# A minibinder for a PIN domain-containing protein

The site on this PIN domain-containing protein poses a mixed chemical problem. Its helices display a tryptophan among isoleucines and leucines, while acidic and basic side chains lie close by. A binder has to cover greasy surface without stranding charged groups away from water or a partner.

Target sequence: MNYLLDTHTFLWFLEGNENLSDDARFAIENPNNISFISIASIWEIAIKLNLGKLRLDIKLEELKSEILKNGFEILPLDFEHVIGLSNLEAIHKDPFDRIIISQAICEKCIIISRDSNFNLYKNVNLLW

Starting binder, 92 residues: RRLEEMSDEELEAAFREFLERWDGDDEDFELAALVFAELYLRYDLSDDEEAERFDDLFVAFLARFGDELDPEFLFRVFDNDGEIYREYVAPR

Here is the predicted structure of the unmutated complex.
Amino acid sequence: MNYLLDTHTFLWFLEGNENLSDDARFAIENPNNISFISIASIWEIAIKLNLGKLRLDIKLEELKSEILKNGFEILPLDFEHVIGLSNLEAIHKDPFDRIIISQAICEKCIIISRDSNFNLYKNVNLLW
Amino acid sequence: RRLEEMSDEELEAAFREFLERWDGDDEDFELAALVFAELYLRYDLSDDEEAERFDDLFVAFLARFGDELDPEFLFRVFDNDGEIYREYVAPR
């Protein structure tokens, strides 16, 4: 199974936060699955750390190491994702979430997120 | 002049000018990423009109530069030790 985590799910996994559901944790930890982190999530985190809007116990450089250590794959932005973004329904307003949704549709990934509003999109599958 | 001292209108104008005139200079691309980040923080995305304006700028930026975004670029631009200069020099 190919999964794409939203930003909150990724951060909760890294910190061992109990807000992460058992089903989400089992899916991410299963070595038969591939879990992706979007470049959009890295971008959002980098912005928020730089501007003091997010606090992590690790430096931004250590985030790279944590991504690799946990076996995540980074999903880059392709032009298809941008085309999908420009056509995406205006349900979510956050630009980083909109990128993640477009990528999940284009790449046929299951989104792992607590936000049940991801179910409102055609062709989105959600795990929580 | 620091980006945080610029008005929303000045930042939007600078961003649009960059999108029109960029000629491959890496430092200008780094500046554009910082201007985008500042605009992202300023827009009230709960307001439909502001959200639509921001989305239009964002899609335009990604259409041109999306394939240049990678983790090493982002770590360099936003790394604390390599804290980039949040400085804009107005065109003459």

All structures and outcomes here are computer predictions of the interface, not laboratory measurements. Each variant makes one change to the parent, the best design up to that point.

## Helices 2 and 3 and the binder's tail

With L62Y, in binder helix 3, the modelled interface deteriorates sharply. The leucine nestles among target W43, L77, V82 and I99, whereas the tyrosine variant cannot be placed reliably. A larger ring tipped with a hydroxyl probably fits this hydrophobic pocket poorly.

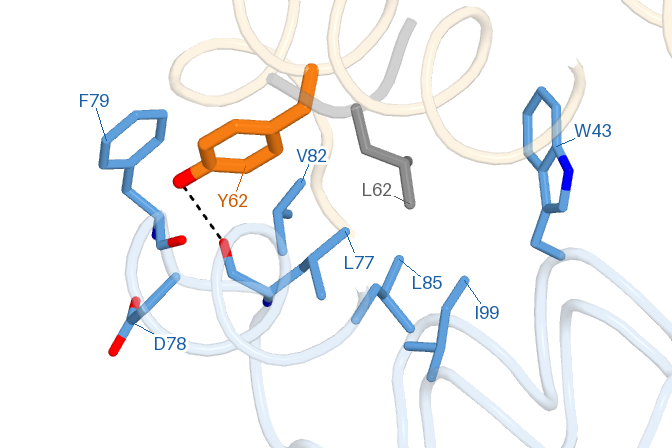
L62Y near target W43, L77, V82 and I99, with the old side chain gray, the new one orange and target residues blue. Only one of the repeated predictions is pictured each time, with dashes for its possible hydrogen bonds; some don't hold up in repeat predictions, and the text doesn't count them.

Y40R, in helix 2, also makes the modelled interface deteriorate severely. The tyrosine hydrogen-bonds to target D94 and rests against target P95 and F96; with arginine, the binder's position becomes uncertain. Arginine could in principle pair with aspartate, but it seems a poor substitute for a ring on that nonpolar surface.

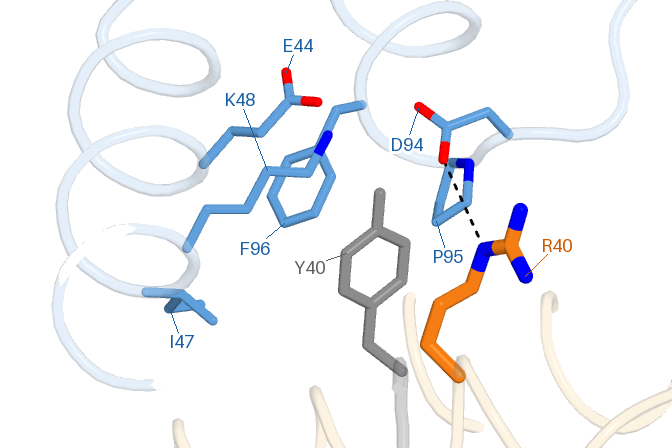
Y40R with target D94, P95 and F96.

R86Y, in the tail, leaves the modelled interface about the same. The arginine only grazes target N50 and L51, and tyrosine finds no consistent partner, so little appears to be at stake.

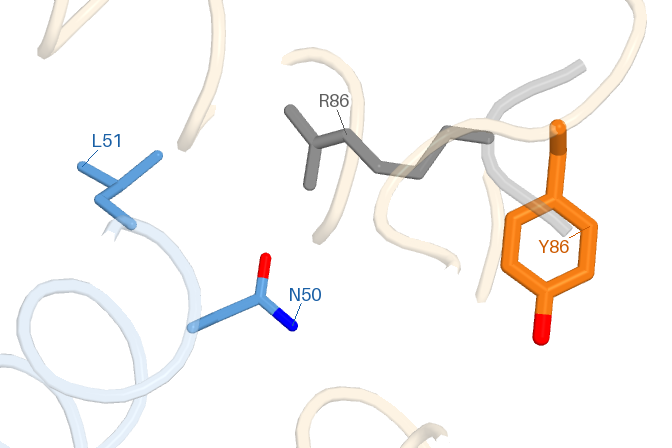
R86Y with target N50 and L51.

With D67E, at the end of helix 3, the modelled interface improves. The aspartate merely brushes target L77. Glutamate, one methylene longer, lies against target D78 and hydrogen-bonds to the backbone of target F79, while binder F58 gains contact with target F96. The extra reach plausibly outweighs the repulsion from D78. This variant becomes the parent.

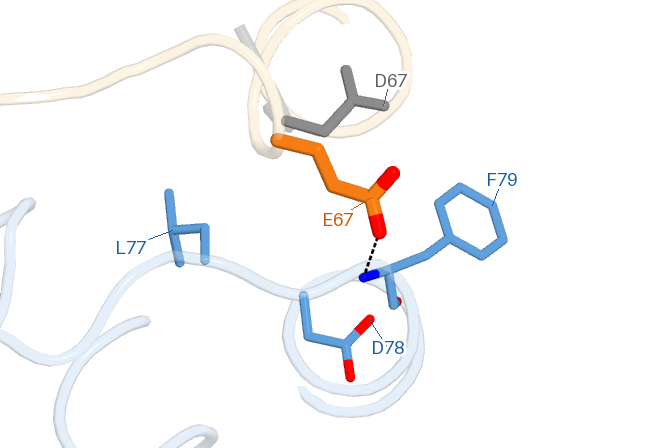
D67E with target L77, D78 and F79.

D55N, in helix 3, makes little difference to the modelled interface. A salt bridge with target R98 gives way to a hydrogen bond with the backbone of target K93, and one polar interaction may compensate for the other. The parent keeps aspartate.

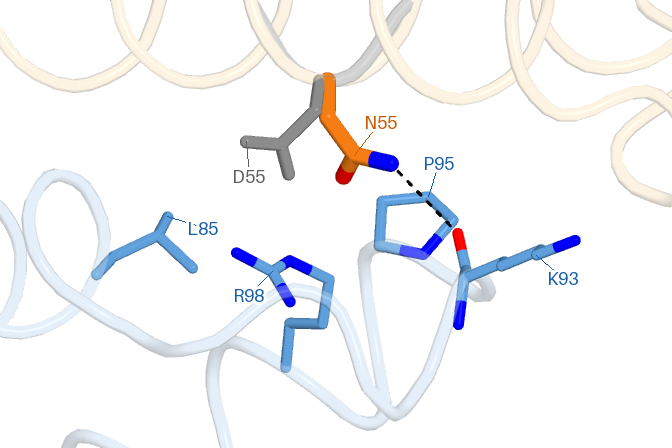
D55N with target K93 and R98.

## Helix 4 and the residues leading into it

The modelled interface deteriorates with E72R, in helix 4. Glutamate forms a salt bridge with target K64, while arginine, which shares the lysine's charge, makes no lasting contact. Losing the ion pair is the likely cost.

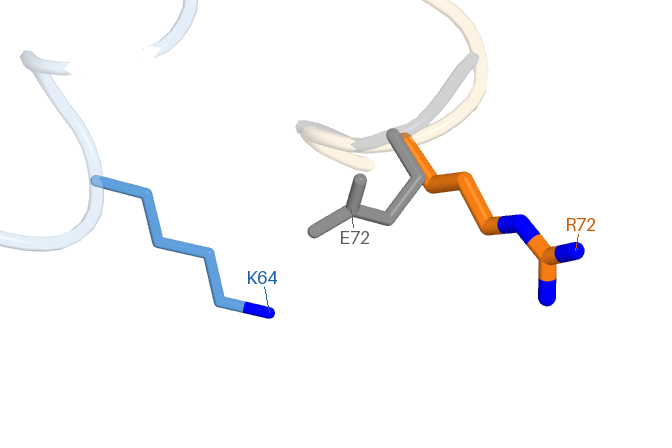
E72R with target K64.

L62Y, now made in the parent carrying E67, causes the modelled interface to deteriorate greatly. This time the tyrosine can be placed: it touches target L77, F79 and V82 and hydrogen-bonds to the F79 backbone, but misses the leucine's partners W43 and I99. Binder E67 loses its own bond to that backbone. The ring apparently abandons part of the pocket and displaces a useful interaction.

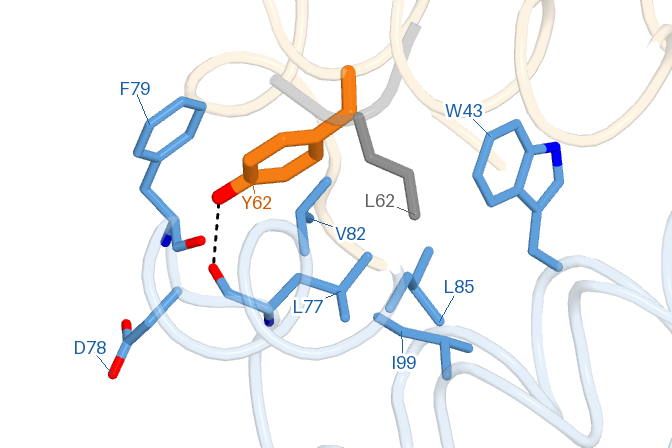
L62Y with target W43, L77, F79, V82 and I99.

Under L74A, in helix 4, the modelled interface deteriorates drastically. Leucine spans target I39, I42 and W43; alanine reaches only W43. That tryptophan also loses binder F36, F58 and L62 and meets binder A33 and F73 instead, suggesting that shortening one side chain unsettles the whole cluster.

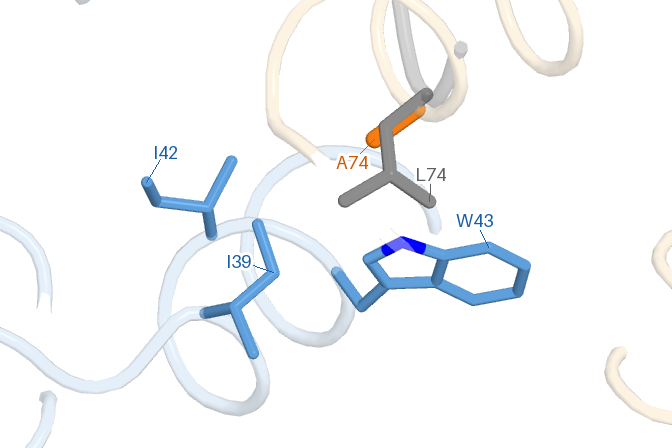
L74A with target I39, I42 and W43.

E72F makes the modelled interface deteriorate. Like arginine, phenylalanine gives up the salt bridge to target K64 and settles on nothing else. A neutral and a positive replacement both fall short, which points to the value of the negative charge.

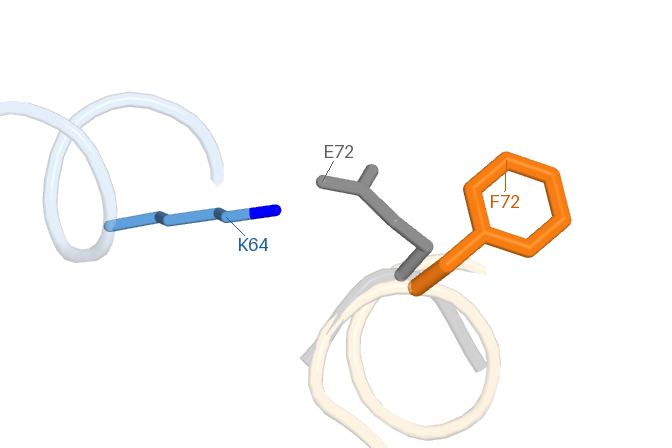
E72F with target K64.

With D70G, in the loop before helix 4, the modelled interface deteriorates. Both residues only skim target I39, so direct contact explains little, although neighbouring binder P71 loses touch with target K64. Aspartates often cap the start of a helix, and this one may help position helix 4.

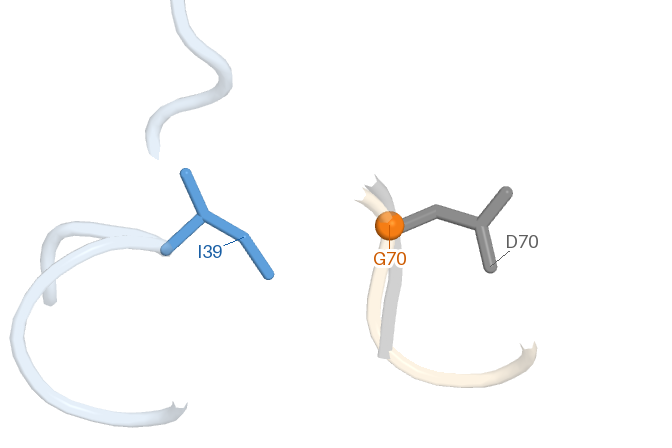
D70G with target I39.

## Loops and aromatic side chains

L45M, in the loop between helices 2 and 3, leaves the modelled interface essentially unchanged. Leucine sits at the fringe of target K93, D94 and P95. The flexible methionine settles against P95, but that contact evidently adds little.

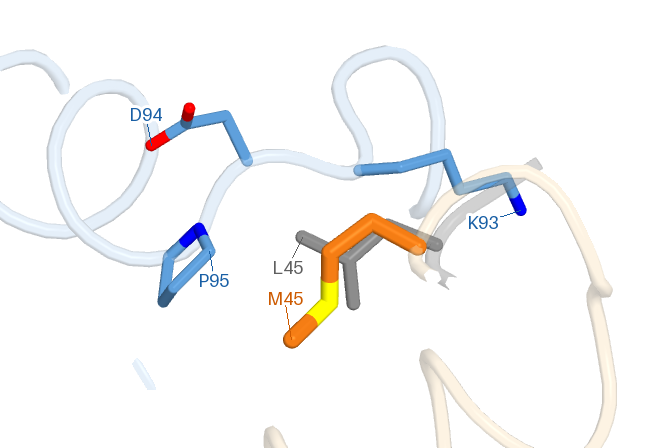
L45M with target K93, D94 and P95.

The modelled interface holds steady with F36L, in helix 2. Leucine touches target W43 just as phenylalanine does, and a few peripheral contacts shift. A nonpolar side chain seems sufficient here, with or without a ring.

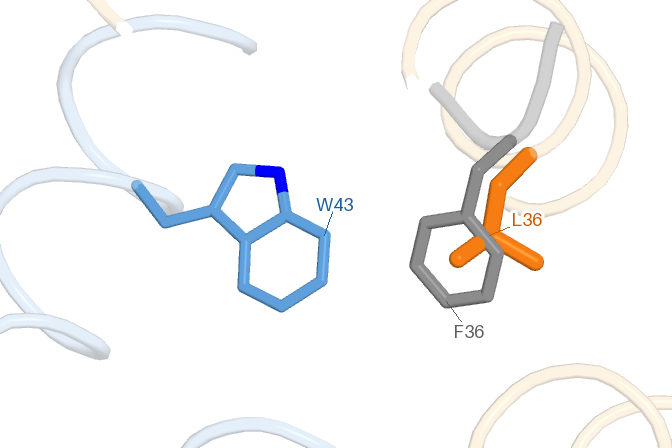
F36L with target W43.

For F78L, in helix 4, the modelled interface deteriorates. The ring stretches across target W43, A46, I47 and N50. Leucine keeps A46 and makes a hydrogen bond to N50 through its backbone, but loses W43 and I47. The same substitution that position 36 tolerates probably leaves too much surface uncovered here.

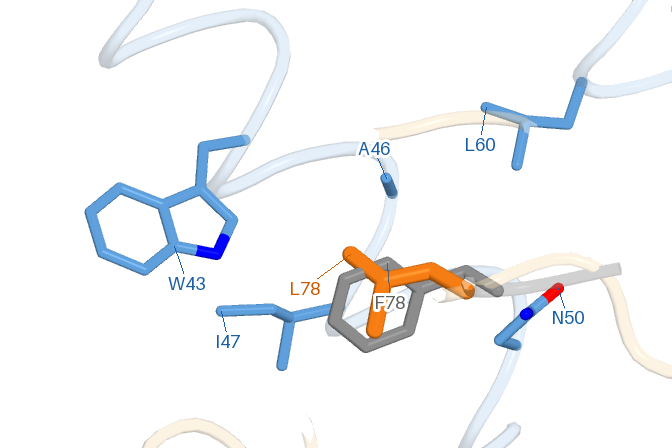
F78L with target W43, A46, I47 and N50.

F75W, also in helix 4, makes the modelled interface deteriorate steeply. Phenylalanine lies along target L60, E61 and K64. Tryptophan keeps L60 and E61 but loses K64, and binder N80 loses its hydrogen bond to target N50. The bulkier ring may push the helix out of position.

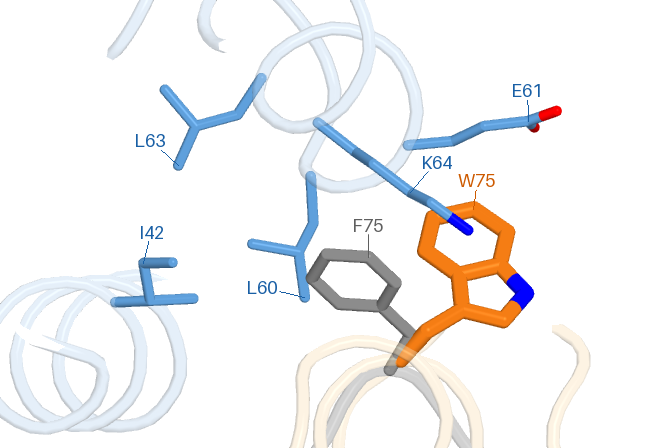
F75W with target L60, E61 and K64.

After Y85R, in the tail, the modelled interface is much as before. Tyrosine touches and hydrogen-bonds to target N50, whereas arginine has no stable partner. Hydrogen bonds from binder Y40 to target D94 and from binder N80 to N50 also disappear. The contacts do not explain why this costs so little.

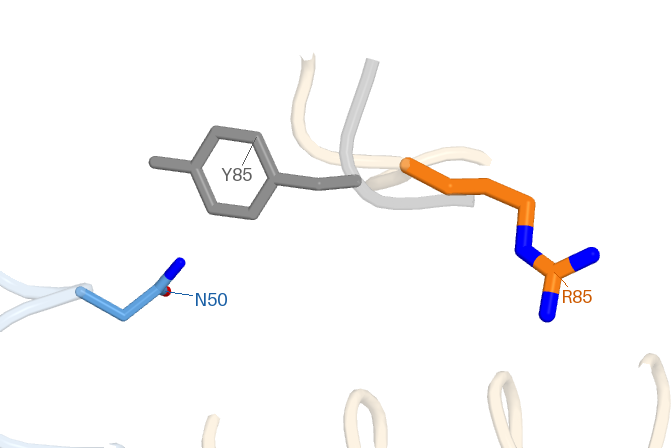
Y85R with target N50.

## Helix 3 and the loop after it

With F61H, in helix 3, the modelled interface deteriorates. Histidine still touches target W43, but binder Y40 loses target I47 and binder E67 loses its hydrogen bond to target F79. A smaller, more polar ring is probably a poorer neighbour for the tryptophan.

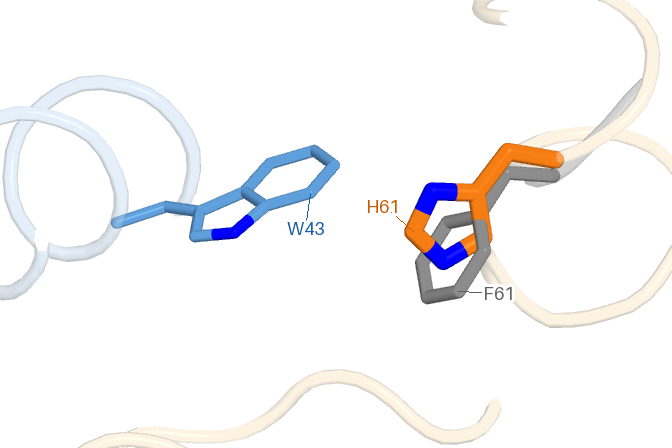
F61H with target W43.

F58T, in the same helix, improves the modelled interface. Phenylalanine contacts target W43, L85, P95, F96 and I99, while threonine makes only glancing contact with L85, P95 and I99. Binder R86 gains a hydrogen bond to target N50, but several other contacts vanish and binder D79 approaches the like-charged target E61. These shifts do not account for the gain; relief of crowding is one possibility. The variant becomes the parent.

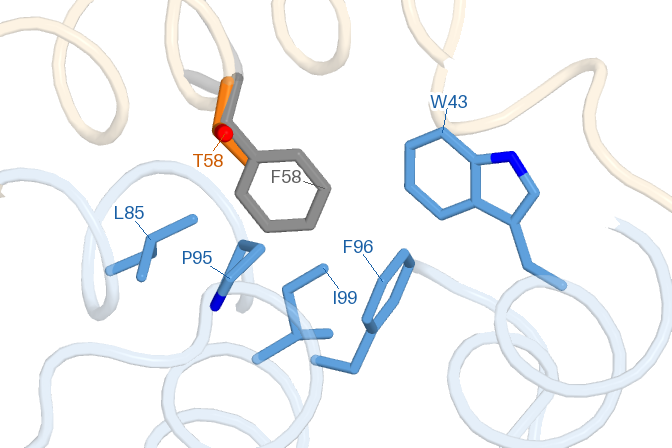
F58T with target W43, L85, P95, F96 and I99.

D70L, in the loop after helix 3, makes the modelled interface deteriorate heavily. The aspartate hardly reaches target I39, yet with leucine there is no dependable placement of the binder. Together with the glycine variant, this suggests that aspartate shapes the loop in a way neither replacement can.

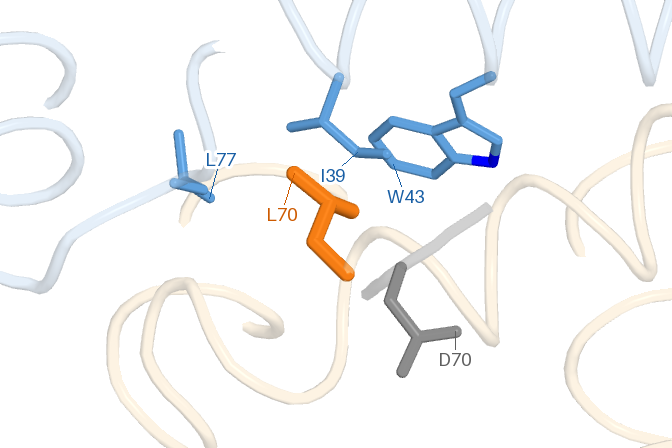
D70L, laid onto the parent's pose, with target I39, W43 and L77.

## The whole interface

The best design carries D67E and F58T. Its interface is predicted with confidence and is greatly improved over the starting one.

Final binder: RRLEEMSDEELEAAFREFLERWDGDDEDFELAALVFAELYLRYDLSDDEEAERFDDLTVAFLARFGEELDPEFLFRVFDNDGEIYREYVAPR

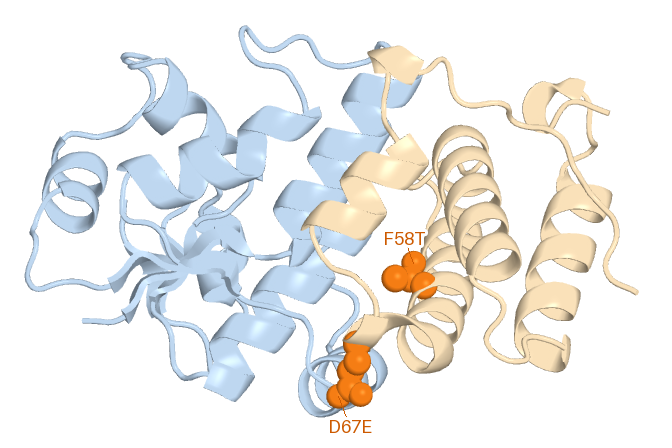
The final complex, with the target pale blue, the binder pale orange and the changed side chains as orange spheres.

The predictions favor well-fitted nonpolar side chains around target W43: leucines at binder positions 62 and 74, and phenylalanine at 61. Binder F75 and F78 extend this surface toward target L60 and I47, while binder Y40 supplies both a ring for target P95 and F96 and a hydrogen bond to target D94. At binder position 58, the smaller threonine is preferred to phenylalanine.

Around the edge, the predictions favor binder E67 reaching the target F79 backbone, binder E72 pairing with target K64, and binder D70, which probably supports its own loop. Binder positions 36, 45, 55, 85 and 86 each tolerate the change tested, without a clear gain.

They argue against enlarging binder residues 62 or 75, shrinking 74 or 78, placing histidine at 61 or arginine at 40, and removing the acids at 70 or 72.